# Reshaping a nanobody's interface with a peptidase M28 domain-containing protein

Our target is a peptidase M28 domain-containing protein from a marine sediment metagenome: MTTKYILEGKTPKPVDNILEWGRWFETADRKVAYTKMWLDVNVSTVFLGLDHSFGRGTPILFETMIFGGKQDDYQERYHTWEEAEVGHKQACILSEGNFFEFLYTLLKVAFGPRAKKGD

Our starting binder is this nanobody: DVQLVESGGGLVQPGGSLRLSCAYSGSEFKIKDMDWYRQAPGKERELVAGITYSKYKAADSTNYADSVKGRFTISRDSAKNTVYLQMNSLKPEDTAVYYCNAKEREPGGTLIYWGQGTQVTVSS

A model of the two together, with the target as the first chain:
């Protein structure tokens, strides 16, 4: 059962030796994408280097997380770099709601009655 | 930096049970995965069991290597920052050093931490 992977370009490659894997992991750039959104919200998509499928079926090797905002702790996982790129964009779109909600709150405080939704 | 401390290893006869503990501290970001690995003499370190949690899920997601499924149970106690591995029906082939592993998520990256290991010996 192979659970350790490195990247060659954008392609995951299995590695059985934990020392070889560790040396690569220590210095490798594992970032697929990183987007700093408004209001201290960050969307981060990375190569995990460890297969979360426990060697069953197609390896699960990529993950997007959102830090901050209403979607703090958002987590989605993917099999391929290309899927991860798509997933990253979707997470960014999802997190845009934090900015629009902030604008509604600001406008209601400045010009209107109290917001119906707690913001 | 995250610190991981394993405990609970020891010598046990075949068919016996042990409970391993992994206490963690020092996290500045999000720890989403805690895993147990093991390494038998002359073999590569292998994944044994894993637990993943998120506030968007009603329950933790657990997974097991086929060789231990049905015999081992991973669980966590978030109040104590501890992950457990309950090992039942132990066999001589379960003899190994067991390592706790944590994966901390930070913006732009993932950090991986290992414990020092705890020896489990299953022998007649």

The site offers a greasy patch around target Trp21, Phe25 and Leu50, a strand surface bearing Ser44, Glu63, Met65 and Phe67, and a largely acidic stretch from Asp72 to Glu76. The nanobody's CDR3 loop covers the first two, CDR1 and CDR2 reach the third, and its framework meets target Phe54 and Arg56.

Every verdict on binding is computed from a predicted structure, with nothing measured. Numbering is sequential along each chain, without an antibody scheme. Mutations are always in the binder, and each design is built on and compared with the best so far, our working design.

## 1. Tyr56Gly

We begin in CDR2, where Tyr56 lies against target residues 71 to 74 and hydrogen-bonds to nearby backbone. Cut it back to glycine, and predicted affinity holds steady. Gly56 makes no lasting contact, so the ring appears dispensable here. We keep the starting design.

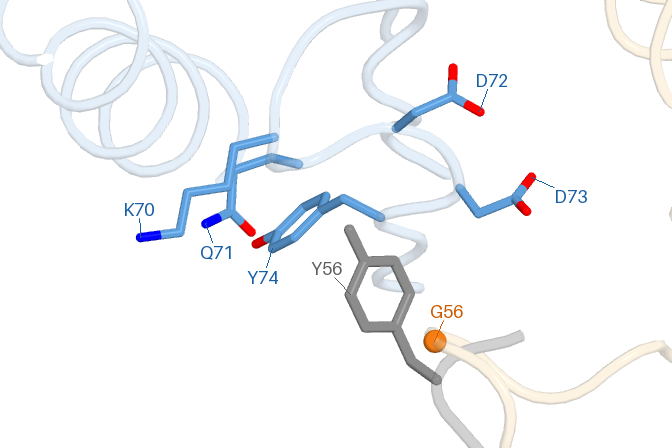
Tyr56Gly beside target Lys70 through Tyr74, with the old side chain gray, the new orange and the target blue. Dashes in these pictures mark polar contacts in a single prediction; some don't hold up in repeat predictions, and the text doesn't count them.

## 2. Tyr56Gln, Pro107Ser, Ile112Arg

Now Tyr56 changes along with two CDR3 residues: Pro107, resting on target Tyr34 and Phe67, and Ile112, on Trp21 and Phe25. Predicted binding is far weaker, and the nanobody cannot be placed reliably. A charge on the greasy patch is a plausible cause, though any of the three could contribute.

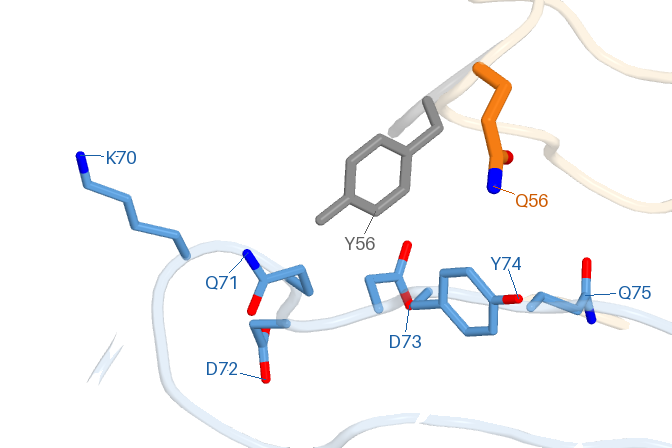
Tyr56Gln laid onto the earlier pose, beside target Lys70 through Gln75.

## 3. Lys32His

In CDR1, Lys32 touches target Met65 and forms a salt bridge with Asp73. Histidine leaves predicted affinity about level. It still touches Met65 and hydrogen-bonds to Asp73, apparently a fair exchange. Lysine stays.

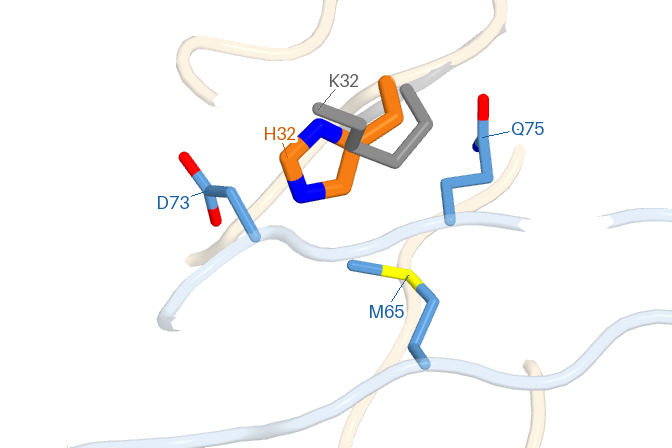
Lys32His with target Met65, Asp73 and Gln75.

## 4. Lys30Arg, Ser54Asn, Glu106Ala

Lys30 in CDR1 pairs with target Asp72 and touches Phe67 and Asp73. Binder Ser54 only grazes Asp73 and Gln75, as binder Glu106 does Ser44 and Phe67. Predicted binding hardly moves, so none is kept. Arg30 bridges both aspartates and Asn54 bonds to Gln75, but contacts lost by binder Lys55 and Arg105 may offset that.

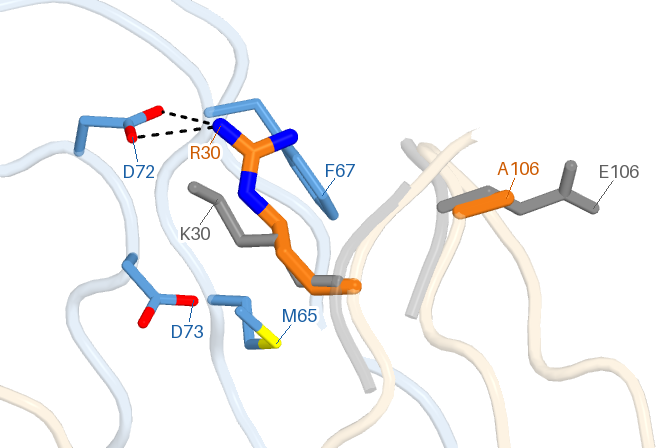
Lys30Arg and Glu106Ala near target Met65, Phe67, Asp72 and Asp73.

## 5. Thr52Asn, Tyr53Arg

Back in CDR2, Thr52 brushes target Gln75 and Arg77, while Tyr53 has no regular partner. Predicted affinity rises, giving us a new working design. Asn52 hydrogen-bonds to Gln75, and Arg53 just reaches target Asp73. The amide bond, the positive charge near an acidic surface, or both may help.

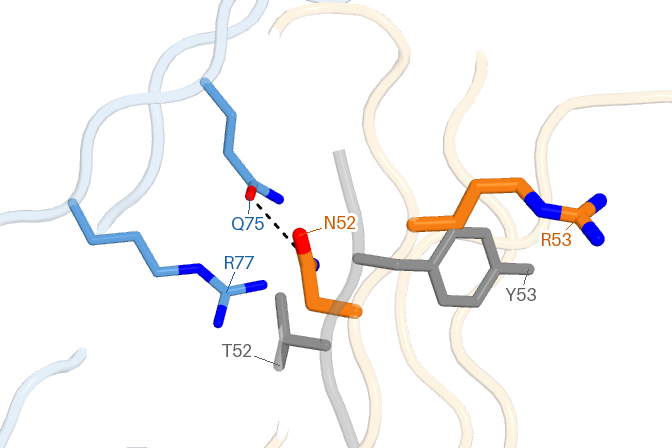
Thr52Asn and Tyr53Arg with target Gln75 and Arg77.

## 6. Lys32Asn, Lys55Arg, Glu106Arg

Lys32 and Lys55 pair with target Asp73 and Asp72 respectively, while Glu106 is scarcely engaged. We see no real change in predicted binding and keep the working design. Asn32 gives up its salt bridge, Arg55 retains one, and Arg106 remains peripheral. The bridge from position 32 seems optional.

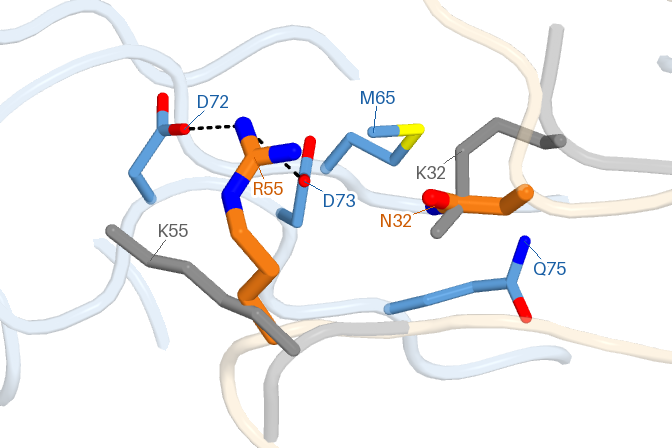
Lys55Arg and Lys32Asn near target Met65, Asp72, Asp73 and Gln75.

## 7. Asn52His, Ile112Gly

Asn52 holds target Gln75, and Ile112 now covers target Trp21, Phe25 and Leu50. With both replaced, predicted affinity falls sharply, leaving no trustworthy pose to inspect. Stripping the side chain from the greasy patch is a likely cause, but we cannot separate it from the histidine.

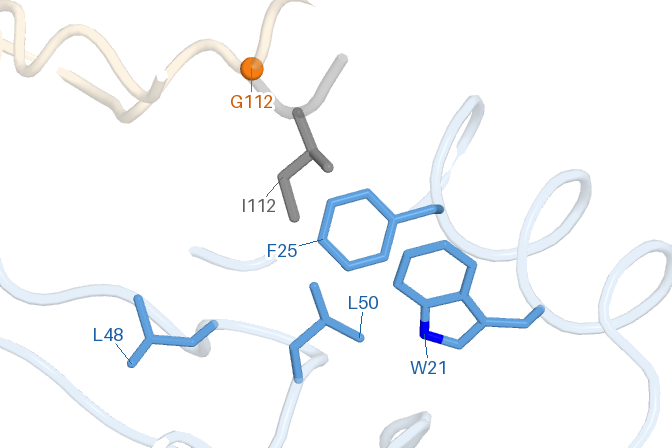
Ile112Gly with target Trp21, Phe25, Leu48 and Leu50.

## 8. Lys32Asp, Gly50Phe, Tyr56Arg

Lys32 pairs with target Asp73, Gly50 in CDR2 skims target Phe54, and Tyr56 leans on target Gln71 and Tyr74. Predicted binding is weaker. The nanobody shifts, with Phe50 against Phe54 and Arg56 bridging to target Glu76. Asp32 loses the salt bridge, and an acid near Asp73 may be unwelcome.

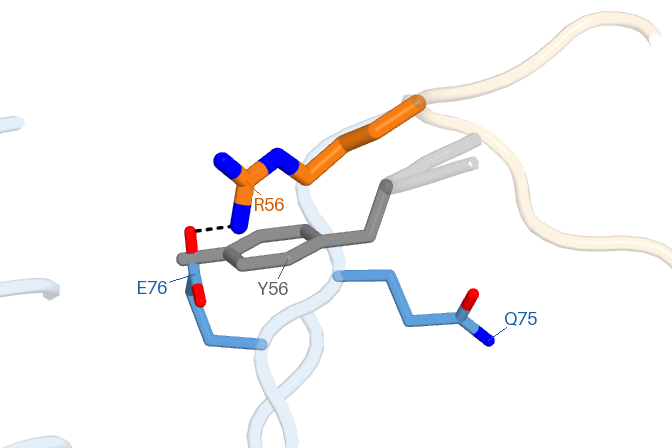
Tyr56Arg near target Gln75 and Glu76, with the old binder laid onto the new pose.

## 9. Ser54Asn

In the working design, Ser54 hydrogen-bonds to the backbone of target Asp73. With asparagine, predicted affinity is much the same. The bond moves to the backbone of Gln75, probably an even trade, and we stay with serine.

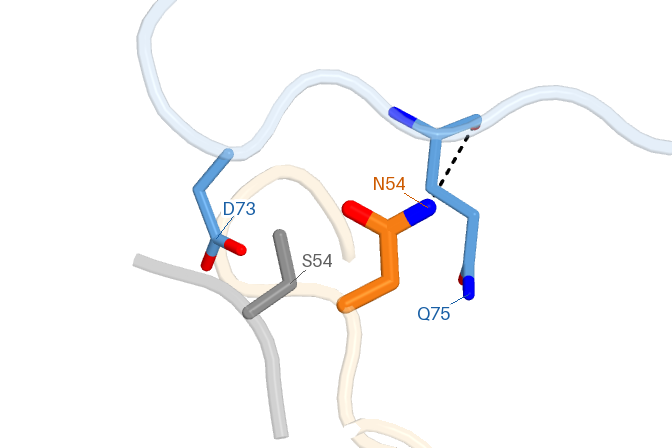
Ser54Asn with target Asp73 and Gln75.

## 10. Lys55Asn, Glu106Val, Ile112Tyr

Lys55 engages target Asp72 and Asp73, Glu106 sits at the margin, and Ile112 covers the greasy patch. The result is a large fall in predicted affinity. Tyr112 touches target Phe25 and Leu50 and bonds to the Leu48 backbone, but misses Trp21. Asn55 moves to target Glu76, and binder Asn52 releases Gln75, so a disturbed CDR2 may be responsible.

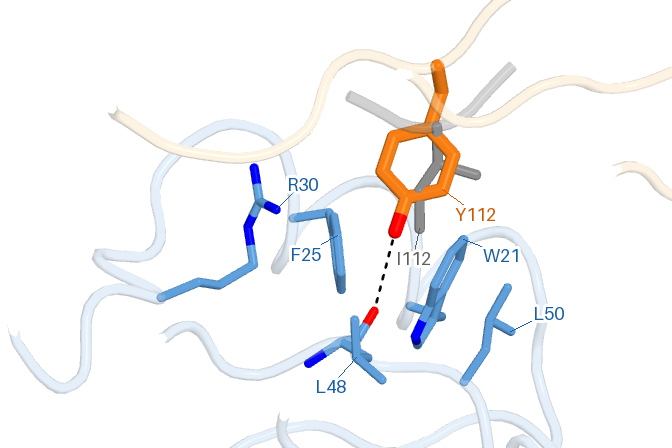
Ile112Tyr among target Trp21, Phe25, Arg30, Leu48 and Leu50.

## 11. Asp35Glu

Asp35 in CDR1 hardly reaches target His52. Lengthen it by one carbon, and predicted binding weakens. Glu35 only brushes target Leu50 and His52, while binder Lys55 loses its bridge to Asp72. The local contacts offer no clear explanation.

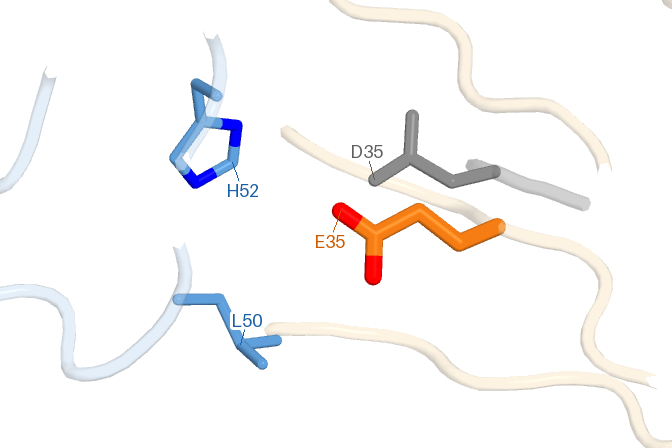
Asp35Glu near target Leu50 and His52.

## 12. Ser54Asn, Lys57Tyr, Ile112Tyr

Ser54 bonds to the target's Asp73 backbone, Lys57 in CDR2 has no stable contact, and Ile112 sits on the greasy patch. Predicted binding is stronger, and we carry all three forward.

Asn54 keeps the backbone bond, and Tyr57 bonds to target Glu76 and the Gln75 backbone. Tyr112 spans target Trp21, Phe25, Leu48 and Leu50 and bonds to the Leu48 backbone. A broad ring with a polar tip seems to suit this patch, although design 10 shows that its companions matter.

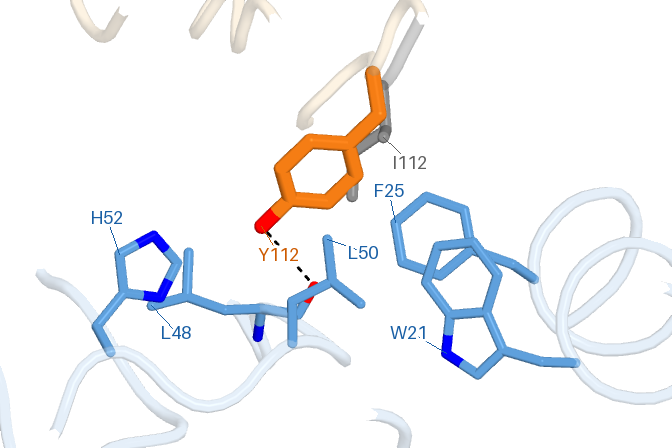
Ile112Tyr among target Trp21, Phe25, Leu48, Leu50 and His52.

## 13. Gly109Asp

Gly109 in CDR3 passes lightly over target Ser44 and Val46. With aspartate there, predicted affinity rises, and the mutation joins the working design. Asp109 forms a salt bridge with target Arg30. This single change earns the credit, most likely through that charge pair.

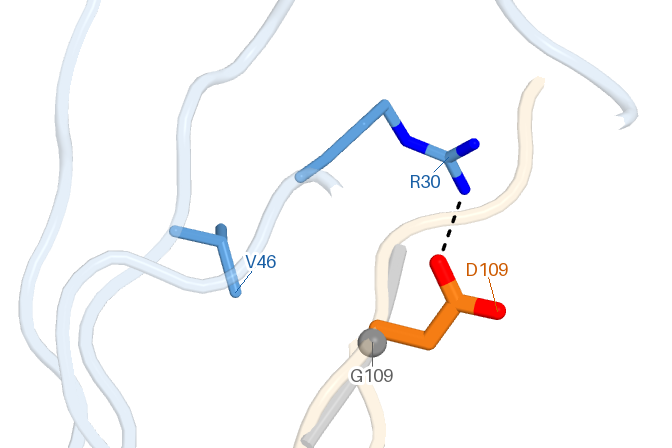
Gly109Asp with target Arg30 and Val46.

## 14. Tyr57Phe

Tyr57 hydrogen-bonds to target Gln75 and Glu76, and phenylalanine removes its hydroxyl. Predicted binding is essentially unchanged. Both bonds disappear, which suggests they contributed little to design 12. Tyrosine remains.

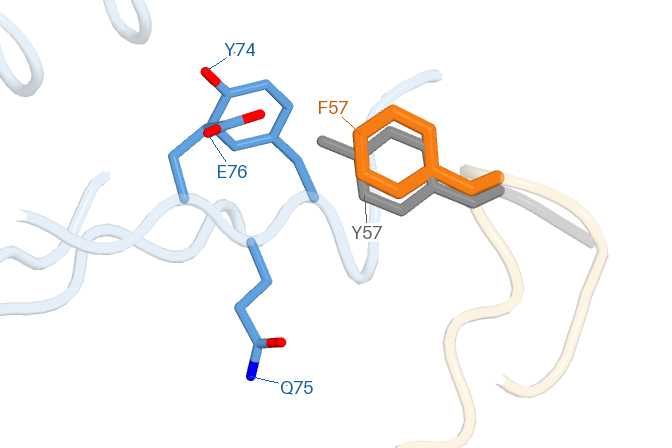
Tyr57Phe beside target Tyr74, Gln75 and Glu76.

## 15. Arg53Lys, Pro107Trp

Arg53 grazes target Asp73, and Pro107 rests on target Tyr34 and Phe67. Here predicted affinity falls. Lys53 finds no partner, while Trp107 keeps both aromatic contacts, adds target Asn42 and makes a backbone bond to Ser44 as binder Gly108 loses its own. Proline's rigidity may matter more than extra surface, though the lysine could share the blame.

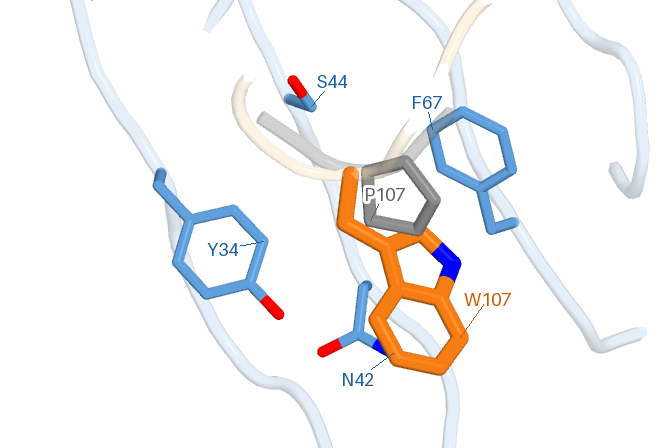
Pro107Trp with target Tyr34, Asn42, Ser44 and Phe67.

## 16. Asp33Glu, Gly108Leu, Thr110Val

Asp33 in CDR1 pairs with target Arg77. The backbones of Gly108 and Thr110 bond to target Ser44 and Arg30 respectively, and Thr110 also touches Val46. Predicted binding strengthens, making this our working design.

Glu33 preserves the salt bridge, Leu108 settles on target Tyr34, Val110 adds target Leu48, and binder Pro107 takes over the Ser44 bond. Better hydrophobic coverage is a reasonable explanation, but no mutation is tested alone.

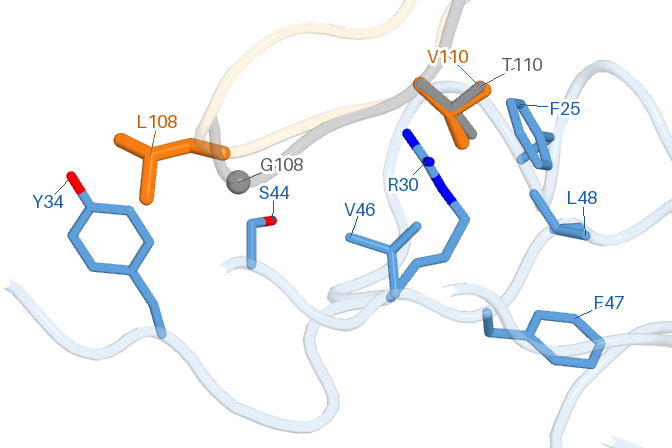
Thr110Val and Gly108Leu near target Arg30, Tyr34, Ser44, Val46 and Leu48.

## 17. Tyr56Phe, Asp109Gly, Tyr112Gly

Tyr56 touches target Gln71, Asp73 and Tyr74, Asp109 pairs with target Arg30, and Tyr112 covers the greasy patch. Predicted affinity falls steeply. Phe56 moves to target Asp72, and the glycines forfeit both the salt bridge and the patch. Since position 56 tolerated glycine earlier, the CDR3 losses probably dominate.

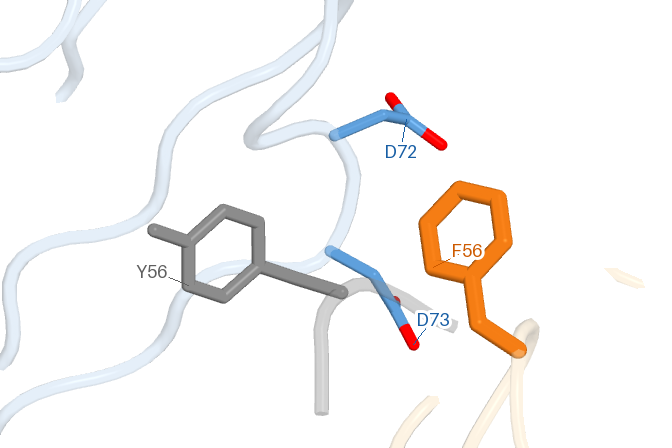
Tyr56Phe near target Asp72 and Asp73, with the old binder laid onto the new pose.

## 18. Arg105Leu, Pro107Trp

Arg105 in CDR3 pairs with target Glu63, hydrogen-bonds to Ser44 and lies across Val46 and Met65. Pro107 meets target Ser44 and Phe67. Predicted binding comes out weaker. Trp107 adds target Asn42, but Leu105 retains only Met65. Losing arginine's polar network probably hurts, although tryptophan also featured in the decline of design 15.

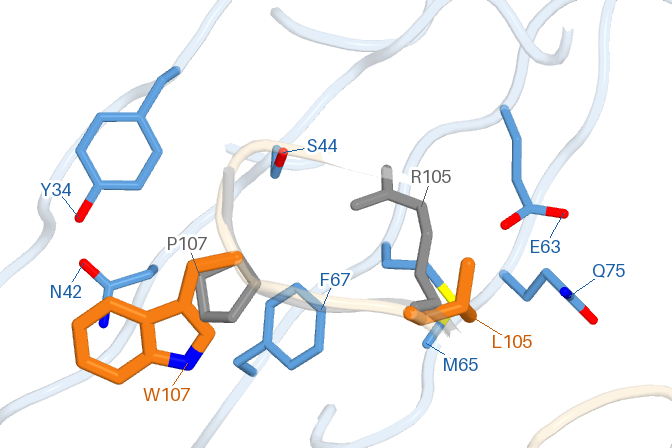
Arg105Leu and Pro107Trp with target Asn42, Ser44, Glu63, Met65 and Phe67.

## What this target wants

Design 16 is the best overall, with far stronger predicted binding than the start and a confidently modelled interface. It carries Asp33Glu, Thr52Asn, Tyr53Arg, Ser54Asn, Lys57Tyr, Gly108Leu, Gly109Asp, Thr110Val and Ile112Tyr.

Here is its sequence: DVQLVESGGGLVQPGGSLRLSCAYSGSEFKIKEMDWYRQAPGKERELVAGINRNKYYAADSTNYADSVKGRFTISRDSAKNTVYLQMNSLKPEDTAVYYCNAKEREPLDVLYYWGQGTQVTVSS

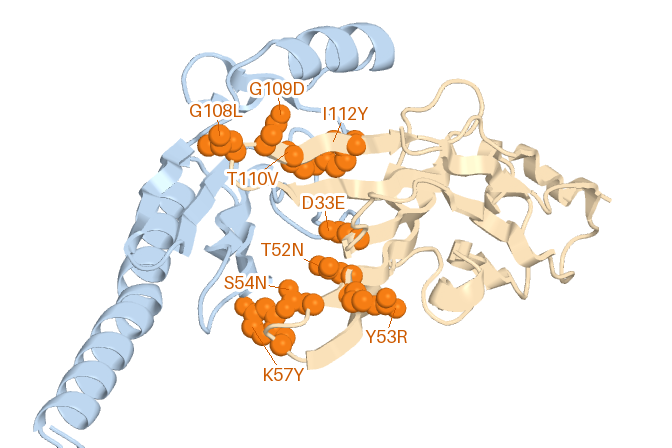
The final complex, with the target pale blue, the binder pale orange and mutated side chains as orange spheres.

The predictions favor an interface anchored by CDR3. They call for a substantial hydrophobic or aromatic side chain at binder position 112, over target Trp21, Phe25 and Leu50, and an acid at 109 facing target Arg30, the only gain traced to one mutation. With less certainty, they favor arginine at 105 for target Glu63, proline at 107, and nonpolar side chains at 108 and 110.

Elsewhere, the favored design pairs an acid at binder position 33 with target Arg77 and an amide at 52 with target Gln75, while Lys55 stays beside the acidic stretch. The ring at 56 and the hydroxyl at 57 appear expendable.

The predictions discourage glutamate at binder position 35 and, judging from combined mutations, glycine or arginine at 112, leucine at 105, tryptophan at 107 and an acid at 32.